# Minibinder recognition of a Chloroflexota DNA polymerase beta domain

The target was the DNA polymerase beta domain protein region from Chloroflexota.

Target sequence: MGADISFDTIFADTPVVVAWLFGSRAGGRVHARSDFDIAVLFAPETTREERARWRLELIGRLSAAYRSDAIDLAVLNDAPPLLRYEALRPRHVLYNRNDEERVAFEVRTMQEWFDWAPRYRRMLRARMKQFAEGNVRLGP

Starting binder: HRSLIERFAEALENGDLEAAEEILEQEPGFDIREFRRLLNSGDKDAIIEFIRSSDLSPAFANLLIAMIELAFEEDEQ

A model of the two together, with the target as the first chain:
């Protein structure tokens, strides 16, 4: 077995508050863009431009650490509400700067989801109906 | 710039069904015609089983299942 990756080394000098691993690393079938789906939450004082720069830097660090070019990194600060809510499902935590910041994110996300969910559910129902009818695009 | 999961979720939120469909069409082993047939059936459990049996990544499958659960959530009878 290989040595474990040192996620503290990857994240400790960054504004990352929490990082998670989504999904399976591999099954019998590998989707090229989804072998390692990672989510990060950056500190709230970061700007969007800073987060974009850090995303590229962290993809590089994670690719080196996993010895894989199949890293896909989602930034939860800018993510849609359902994806933020999915971050609360059981998953593998890679890095957690401190428990208080993680818990604050979890509470805020649950509160926001309660407010957002009825509207999001209605939107999803409409989208699934349109999808079932074969999309609304024109022409053959 | 953005993950596949972010792009799919955003496409649906924006009503860009063509983009969402294109993402699913490019997935190996995902039969979008069968997915549509199952959506029309309204059978939530069958749709979820189809997604679980597909070749979608676990992260993508979990997101899609969550969307189906929200969209097909029943009112109390």
């Amino acid at each position: 077995m290989g040595a474990d990756i040192s996620f503290d080394t990857i994240f400790a000098d960054t504004p990352v508050v929490v990082a998670w691993l989504f999904g399976s690393r591999a099954g019998g079938r590998v989707h090229a863009r989804s072998d390692f789906d990672i989510a990060v939450l950056f500190a709230p004082e970061t700007t969007r431009e800073e987060r974009a720069r850090w995303r590229l830097e962290l993809i590089g660090r994670l690719s080196a650490a996993y010895r894989s070019d199949a890293i896909d990194l989602a930034v939860l600060n800018d993510a849609p509400p359902l994806l933020r809510y999915e971050a609360l499902r059981p998953r593998h935590v890679l890095y957690n700067r401190n428990d208080e910041e993680r818990v604050a994110f979890e509470v805020r996300t649950m509160q926001e989801w309660f407010d957002w969910a009825p509207r999001y559910r209605r939107m999803l129902r409409a989208r699934m109906k349109q999808f079932a009818e074969g999309n609304v695009r024109l022409g053959p | 710039h953005r993950s596949l999961i972010e792009r799919f979720a955003e496409a649906l939120e924006n009503g860009d069904l063509e983009a969402a469909e294109e993402i699913l069409e490019q997935e190996p082993g995902f039969d979008i015609r069968e997915f549509r047939r199952l959506l029309n059936s309204g059978d939530k459990d069958a749709i979820i089983e189809f997604i679980r049996s597909s070749d979608l990544s676990p992260a993508f499958a979990n997101l899609l299942i969550a969307m189906i659960e929200l969209a097909f959530e029943e009112d109390e009878q």

All structures and binding outcomes below were predicted, with no experimental measurement behind them.

## 1. L63Y

Leu63, in binder helix 5, rested against target Leu82. L63Y was predicted to be favorable for binding, and this design became the template, the basis for further substitutions and comparisons. Tyr63 reached target Leu83 as well as Leu82, so its larger ring probably covered this hydrophobic patch more fully.

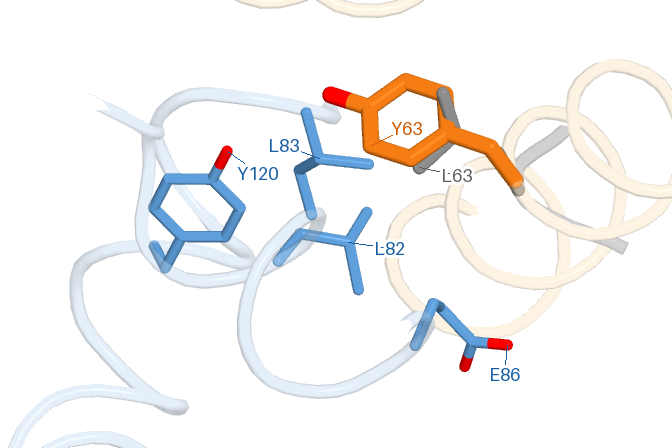
L63Y near target Leu82 and Leu83, with the old side chain gray, the new one orange and target residues blue. Dashes in these pictures mark polar contacts in a single prediction; the discussion ignores those that don't recur across predictions.

## 2. E13Y, P58S and A71T

Glu13, in binder helix 1, contacted target Pro80, Tyr120 and Arg127. In helix 5, Pro58 met target Gly23, Ser24 and His31, and Ala71 met target Leu124 and Arg125. With E13Y, P58S and A71T, predicted binding came out stronger than for the template, and all were kept.

Tyr13 lay against target Pro80, Pro81 and Tyr120. Ser58 hydrogen-bonded to the target's Asp37 and Gly23 backbone, while Thr71 leaned on target Arg125 and Met128. Any of these could have contributed.

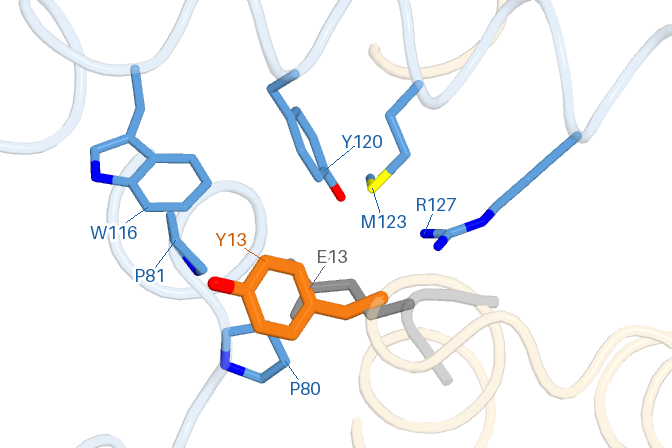
E13Y beside target Pro80, Pro81 and Tyr120.

## 3. Y13E

Y13E removed the binder ring lying against target Pro80, Pro81 and Tyr120. According to the prediction, this variant bound worse than the template, and it was dropped. Glu13 touched target Pro80, Leu82 and Tyr120 and hydrogen-bonded to the Leu82 backbone. In this setting, that bond apparently did not repay the loss of the ring's nonpolar surface.

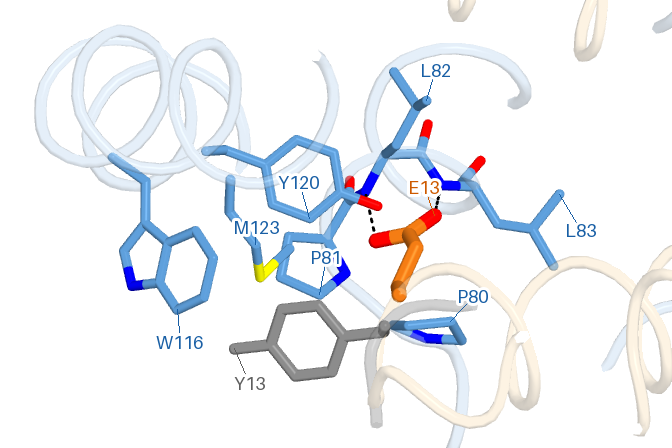
Y13E among target Pro80, Pro81, Leu82 and Tyr120.

## 4. Y13F

Y13F took only the hydroxyl from binder Tyr13, beside the same target prolines and Tyr120. In this variant, modelled recognition was about equal to that of the template, which stayed in place. Phe13 kept those contacts and added target Trp116, suggesting that the hydroxyl contributed little.

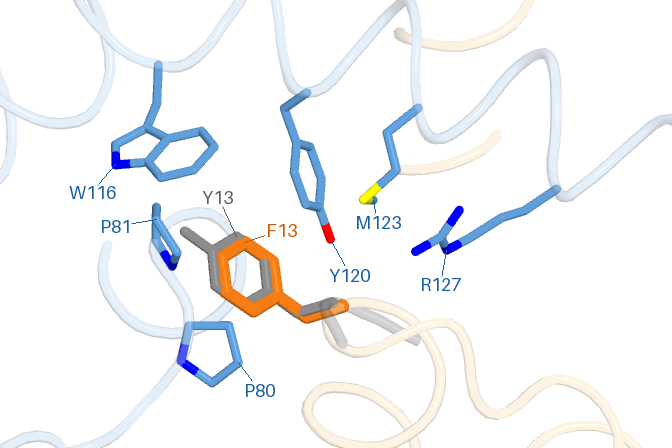
Y13F with target Pro80, Pro81, Trp116 and Tyr120.

## 5. R52M

Arg52, in binder helix 4, only grazed target loop residues Gly27, Gly28 and Val30. R52M was computed to be neutral for binding and was not adopted. Met52 brushed target Arg29, Val30 and His31, so both side chains seemed peripheral. A new salt bridge from binder Glu69 to target Arg29 brought no evident net benefit.

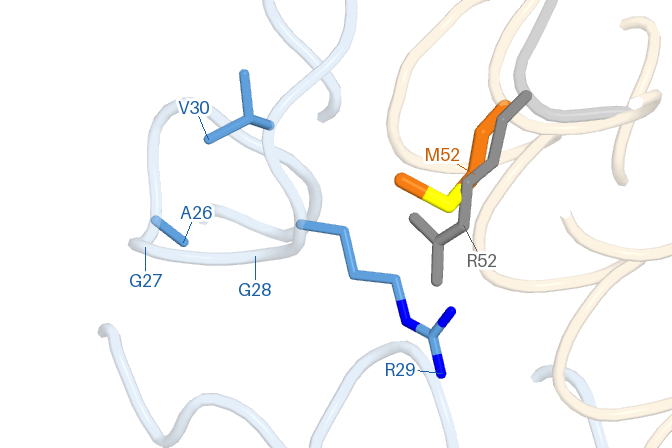
R52M alongside the target stretch from Ala26 to Val30.

## 6. L17F, E18N and D75T

In binder helix 2, Leu17 contacted target Arg127 and Gln130, while Glu18 skimmed target Val136. Binder loop residue Asp75 just reached target Arg125. With L17F, E18N and D75T, predicted binding came out far weaker than for the template, and the design was discarded.

Phe17 retained only Arg127, Asn18 had no lasting contact, and Thr75 remained marginal. Binder Glu73 also lost its packing against target Arg121. Removing negative charge near the target's arginines may have hurt, but these modest contact changes did not fully explain so large a loss.

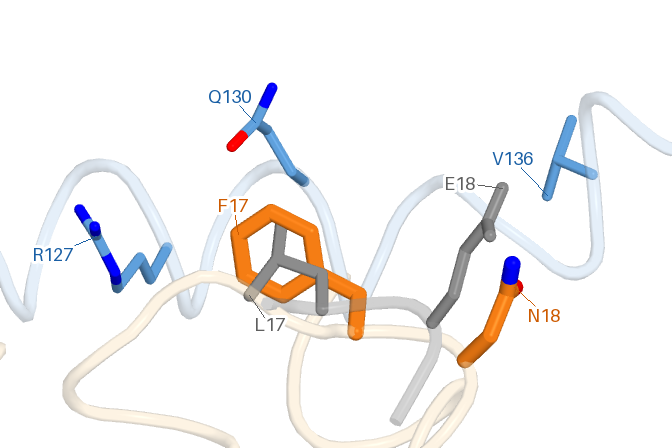
L17F and E18N near target Arg127, Gln130 and Val136.

## 7. D55G and S58P

Binder loop residue Asp55 lightly touched target Arg33, and binder Ser58 hydrogen-bonded to target Gly23 and Asp37. The prediction had the D55G and S58P variant binding worse than the template, which was retained. Neither new residue held a steady target contact. Proline may have fitted poorly against the Gly23 loop, or glycine may have loosened the binder's own loop.

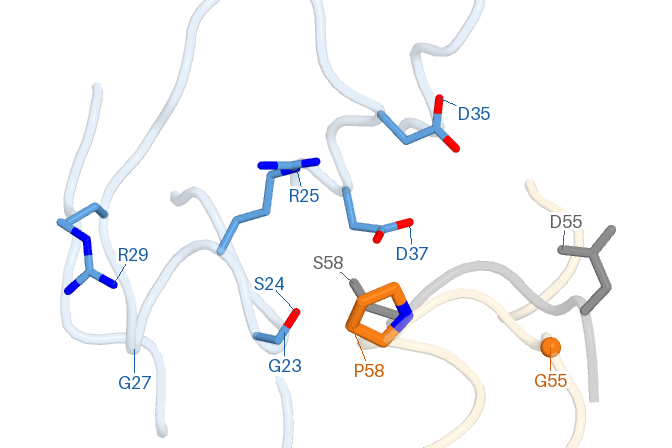
S58P and D55G with target Gly23, Ser24 and Asp37.

## 8. I5L, Y13E and L17Y

Ile5, in binder helix 1, sat against target Phe22 and Leu83. Binder Tyr13 covered target Pro80, Pro81 and Tyr120, and binder Leu17 met target Arg127 and Gln130. In the I5L, Y13E and L17Y variant, predicted recognition improved, making it the new template.

Leu5 kept the same partners, and Tyr17 lay along Arg127. Glu13 now hydrogen-bonded to the backbone of target Leu83 as well as Leu82, near the start of a helix, where free amide groups suit a carboxylate. Since Y13E alone had been unfavorable, the accompanying substitutions may have helped seat the glutamate, or simply outweighed its cost.

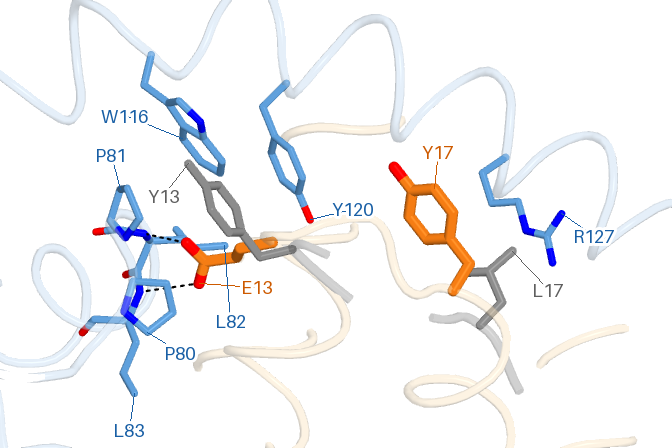
Y13E and L17Y with target Leu82, Leu83, Trp116 and Arg127.

## 9. L12S and I68L

Leu12, in binder helix 1, made glancing contact with target Tyr120 and Leu124, as did Ile68, in helix 5, with target Met128. Together, L12S and I68L were predicted to favor binding, and both entered the template.

Ser12 hydrogen-bonded to Tyr120, Leu68 had no persistent target contact, and binder Thr71 gained contact with target Leu124. Exchanging a loosely placed leucine for a small polar partner plausibly helped, although neither substitution was tested alone.

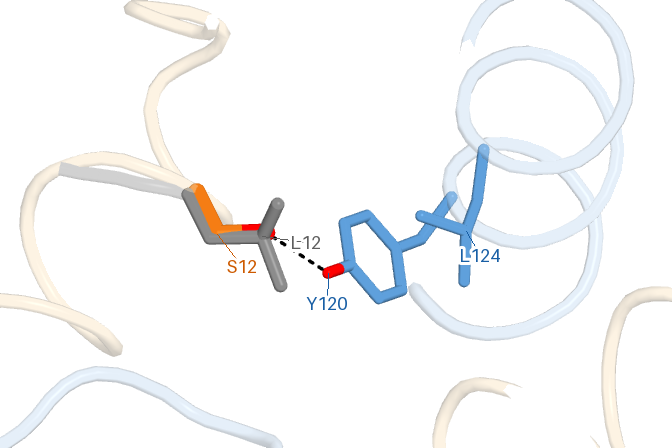
L12S beside target Tyr120 and Leu124.

## 10. F35Y and S58H

Phe35, in binder helix 3, rested on target Phe131, while binder Ser58 hydrogen-bonded to the target's Gly23 backbone. With F35Y and S58H, computed binding came out about equal to that of the template, and neither was kept. Tyr35 preserved the aromatic contact. His58 lacked the hydrogen bond but pressed against target Gly23 and Ser24, which perhaps compensated.

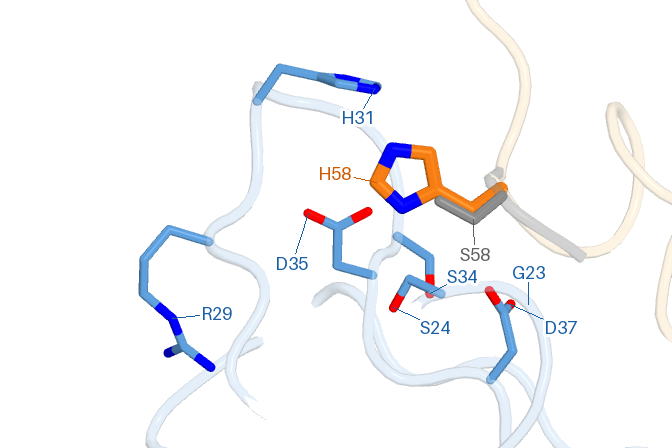
S58H near target Gly23, Ser24 and Asp37.

## 11. F35Y, L56V and N62Y

Binder Phe35 contacted target Phe131, and binder loop residue Leu56 grazed target Arg29 and His31. Asn62, in binder helix 5, brushed target Gly23, Arg25 and Glu86. According to the prediction, the F35Y, L56V and N62Y variant bound worse than the template, and it was set aside.

Tyr35 stayed on Phe131, and Val56 scarcely reached target Asp35. Tyr62 lay against Gly23 and Glu86 and hydrogen-bonded to target Arg89. These added contacts did not explain the decline. As F35Y had appeared in a neutral design, the other substitutions were likelier causes.

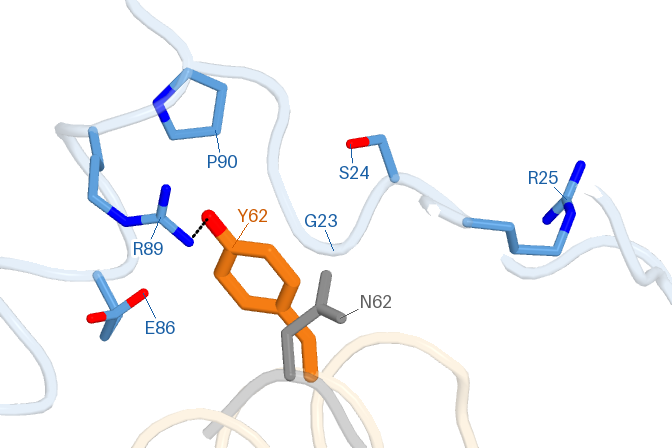
N62Y among target Gly23, Glu86 and Arg89.

## 12. E13Y and R52Y

Binder Glu13 hydrogen-bonded to the backbone of target Leu82 and Leu83, while binder Arg52 sat near the like charge of target Arg25. In the E13Y and R52Y variant, modelled recognition was poorer than in the template, which remained unchanged.

Tyr52 settled against target Arg29 and His31. Tyr13 touched target Pro80, Pro81 and Trp116 but made no backbone bonds, and binder Ser12 lost its bond to target Tyr120. Once this polar network had formed, a ring was probably a poor replacement, though R52Y could have shared the cost.

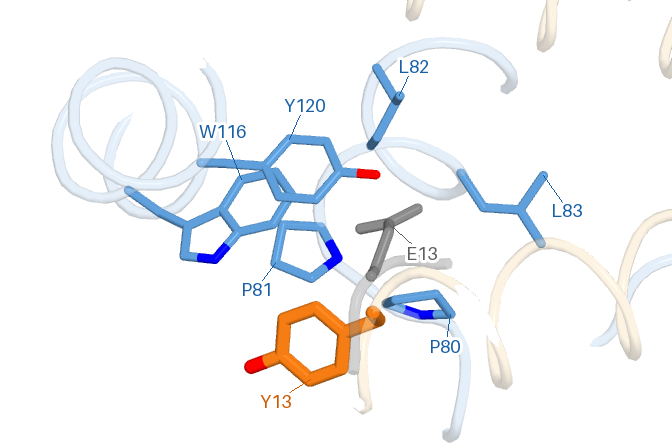
E13Y with target Pro80, Leu82, Leu83 and Trp116.

## 13. R2Y, S12V and T71Q

Arg2, in the binder's N-terminal loop, lay against target Arg55, and binder Ser12 hydrogen-bonded to target Tyr120. Binder Thr71 nestled among target Leu124, Arg125 and Met128. R2Y, S12V and T71Q together were predicted to be strongly unfavorable for binding and were rejected.

Tyr2 and Val12 made only faint contacts, and Gln71 kept just a hydrogen bond from its backbone to Arg125. Valine has no hydroxyl, and glutamine is longer and more flexible than threonine, so lost bonding and lost packing may both have mattered.

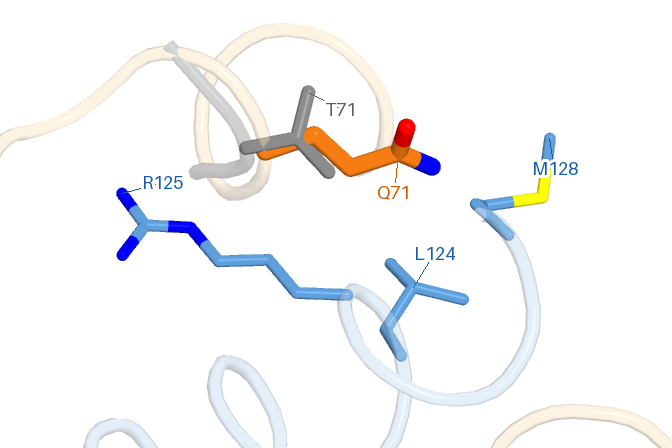
T71Q beside target Leu124, Arg125 and Met128.

## 14. L5M, D55A and L70Y

Binder Leu5 contacted target Phe22 and Leu83, and binder Asp55 met target Arg33. Leu70, in binder helix 5, fitted against target Trp113, Tyr120 and Leu124. With L5M, D55A and L70Y, predicted binding came out far weaker than for the template, and none was carried forward.

Met5 kept its partners, whereas Ala55 lost contact. Tyr70 touched target Trp113 and Arg121, and the salt bridge from binder Glu73 to Arg121 disappeared. Tyrosine may have been too bulky for this hydrophobic site, although its effect was not isolated.

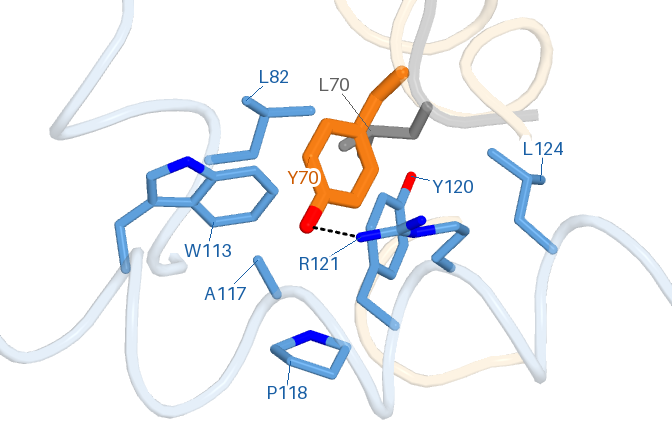
L70Y among target Trp113, Tyr120, Arg121 and Leu124.

## 15. E10Q

Glu10, in binder helix 1, only skimmed target Asp78 and Pro80. The E10Q variant was predicted to bind worse than the template and was not kept. Gln10 rested on Pro80 and hydrogen-bonded to the Asp78 backbone, local gains that did not account for the result. Elsewhere, binder Ser58 lost its bond to target Gly23, possibly reflecting a shift in docking.

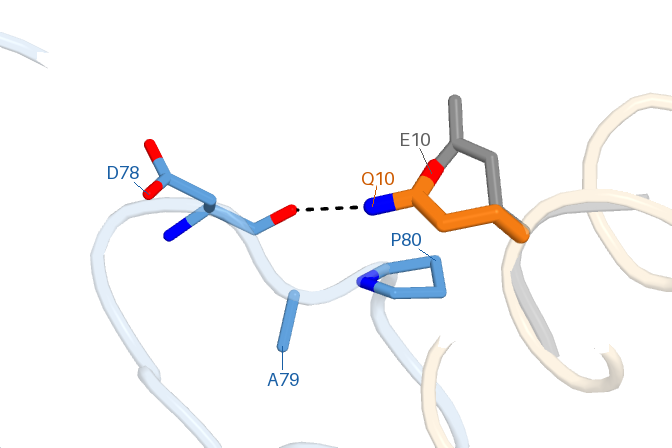
E10Q next to target Asp78, Ala79 and Pro80.

## 16. R2Y, E6N and A66V

Binder Arg2 touched target Arg55. Glu6, in binder helix 1, formed a salt bridge with that arginine, contacted target Ala74 and hydrogen-bonded to the target's Val75 backbone. Ala66, in binder helix 5, abutted target Glu86. In the R2Y, E6N and A66V variant, computed recognition was far poorer than in the template, which was retained.

Tyr2 and Asn6 were left with marginal contacts, while Val66 stayed against Glu86. The shorter, uncharged asparagine reproduced neither polar interaction of Glu6, a plausible but unproven source of the loss.

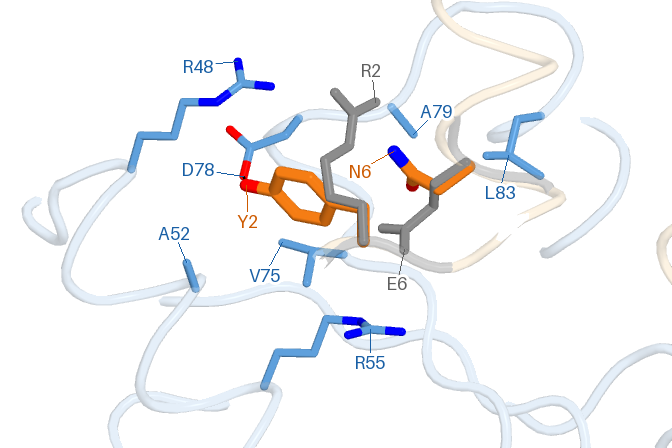
E6N and R2Y near target Arg55, Val75 and Asp78.

## 17. H1Y, E13M and Y17D

The binder's terminal His1 grazed target Arg55, its Glu13 bonded to the backbone of target Leu82 and Leu83, and its Tyr17 lay along target Arg127. According to the prediction, the H1Y, E13M and Y17D variant bound far worse than the template, and it was discarded.

Tyr1 met target Leu56. Asp17 formed a salt bridge with Arg127, but binder Glu21 lost its own. Met13 touched target Pro80, Pro81 and Trp116 without the backbone hydrogen bonds, whose absence probably contributed.

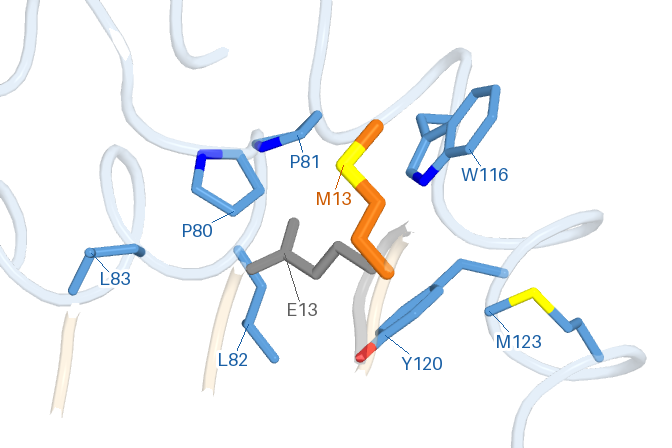
E13M with target Pro80, Pro81, Leu82, Leu83 and Trp116.

## The resulting binder and the target's preferences

Design 9 was the best overall, with predicted binding far better than that of the starting binder. It carried I5L, L12S, L17Y, P58S, L63Y, I68L and A71T, and position 13 had returned to glutamate.

Final binder: HRSLLERFAEASENGDYEAAEEILEQEPGFDIREFRRLLNSGDKDAIIEFIRSSDLSSAFANYLIAMLELTFEEDEQ

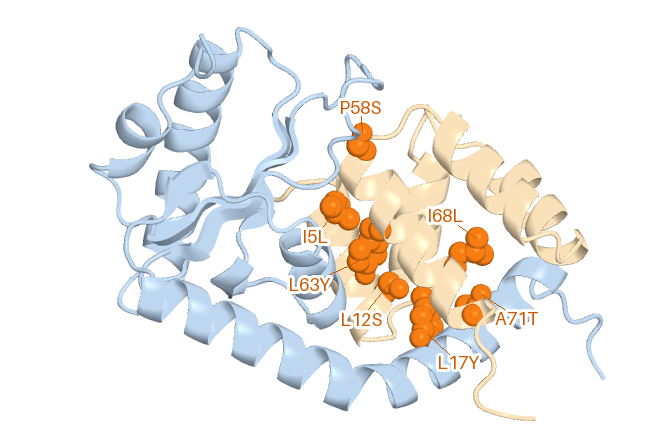
The final complex, with the target pale blue, the binder pale orange and side chains that differ from the start as orange spheres.

Along binder helix 1, the predictions favored polar groups matched to specific partners: Glu6 for target Arg55 and the Val75 backbone, Ser12 for target Tyr120, and Glu13 for the backbone of target Leu82 and Leu83. Position 13 depended on context, since an aromatic ring was preferred when glutamate bonded only to Leu82.

The favored hydrophobic contacts placed binder Leu5 on target Phe22 and Leu83, and binder Tyr63, the only improvement obtained from a lone substitution, across target Leu82 and Leu83. An aliphatic Leu70 and a compact Thr71 in the binder suited the target surface from Trp113 to Met128. Binder Ile32, Phe35 and Leu39 gathered around target Phe131, while acidic binder residues 21, 73 and 75 paired with target Arg127 or Arg121. Binder position 58 accommodated serine or histidine against the target's Gly23 loop.

The predictions disfavored designs that removed the helix 1 polar contacts, neutralized binder Glu10, enlarged positions 70 or 71, or gave up the contact between binder Asp55 and target Arg33. Most of that evidence came from combined substitutions, leaving individual blame uncertain. Extra contacts at the edge of the interface were not enough in themselves to improve predicted binding.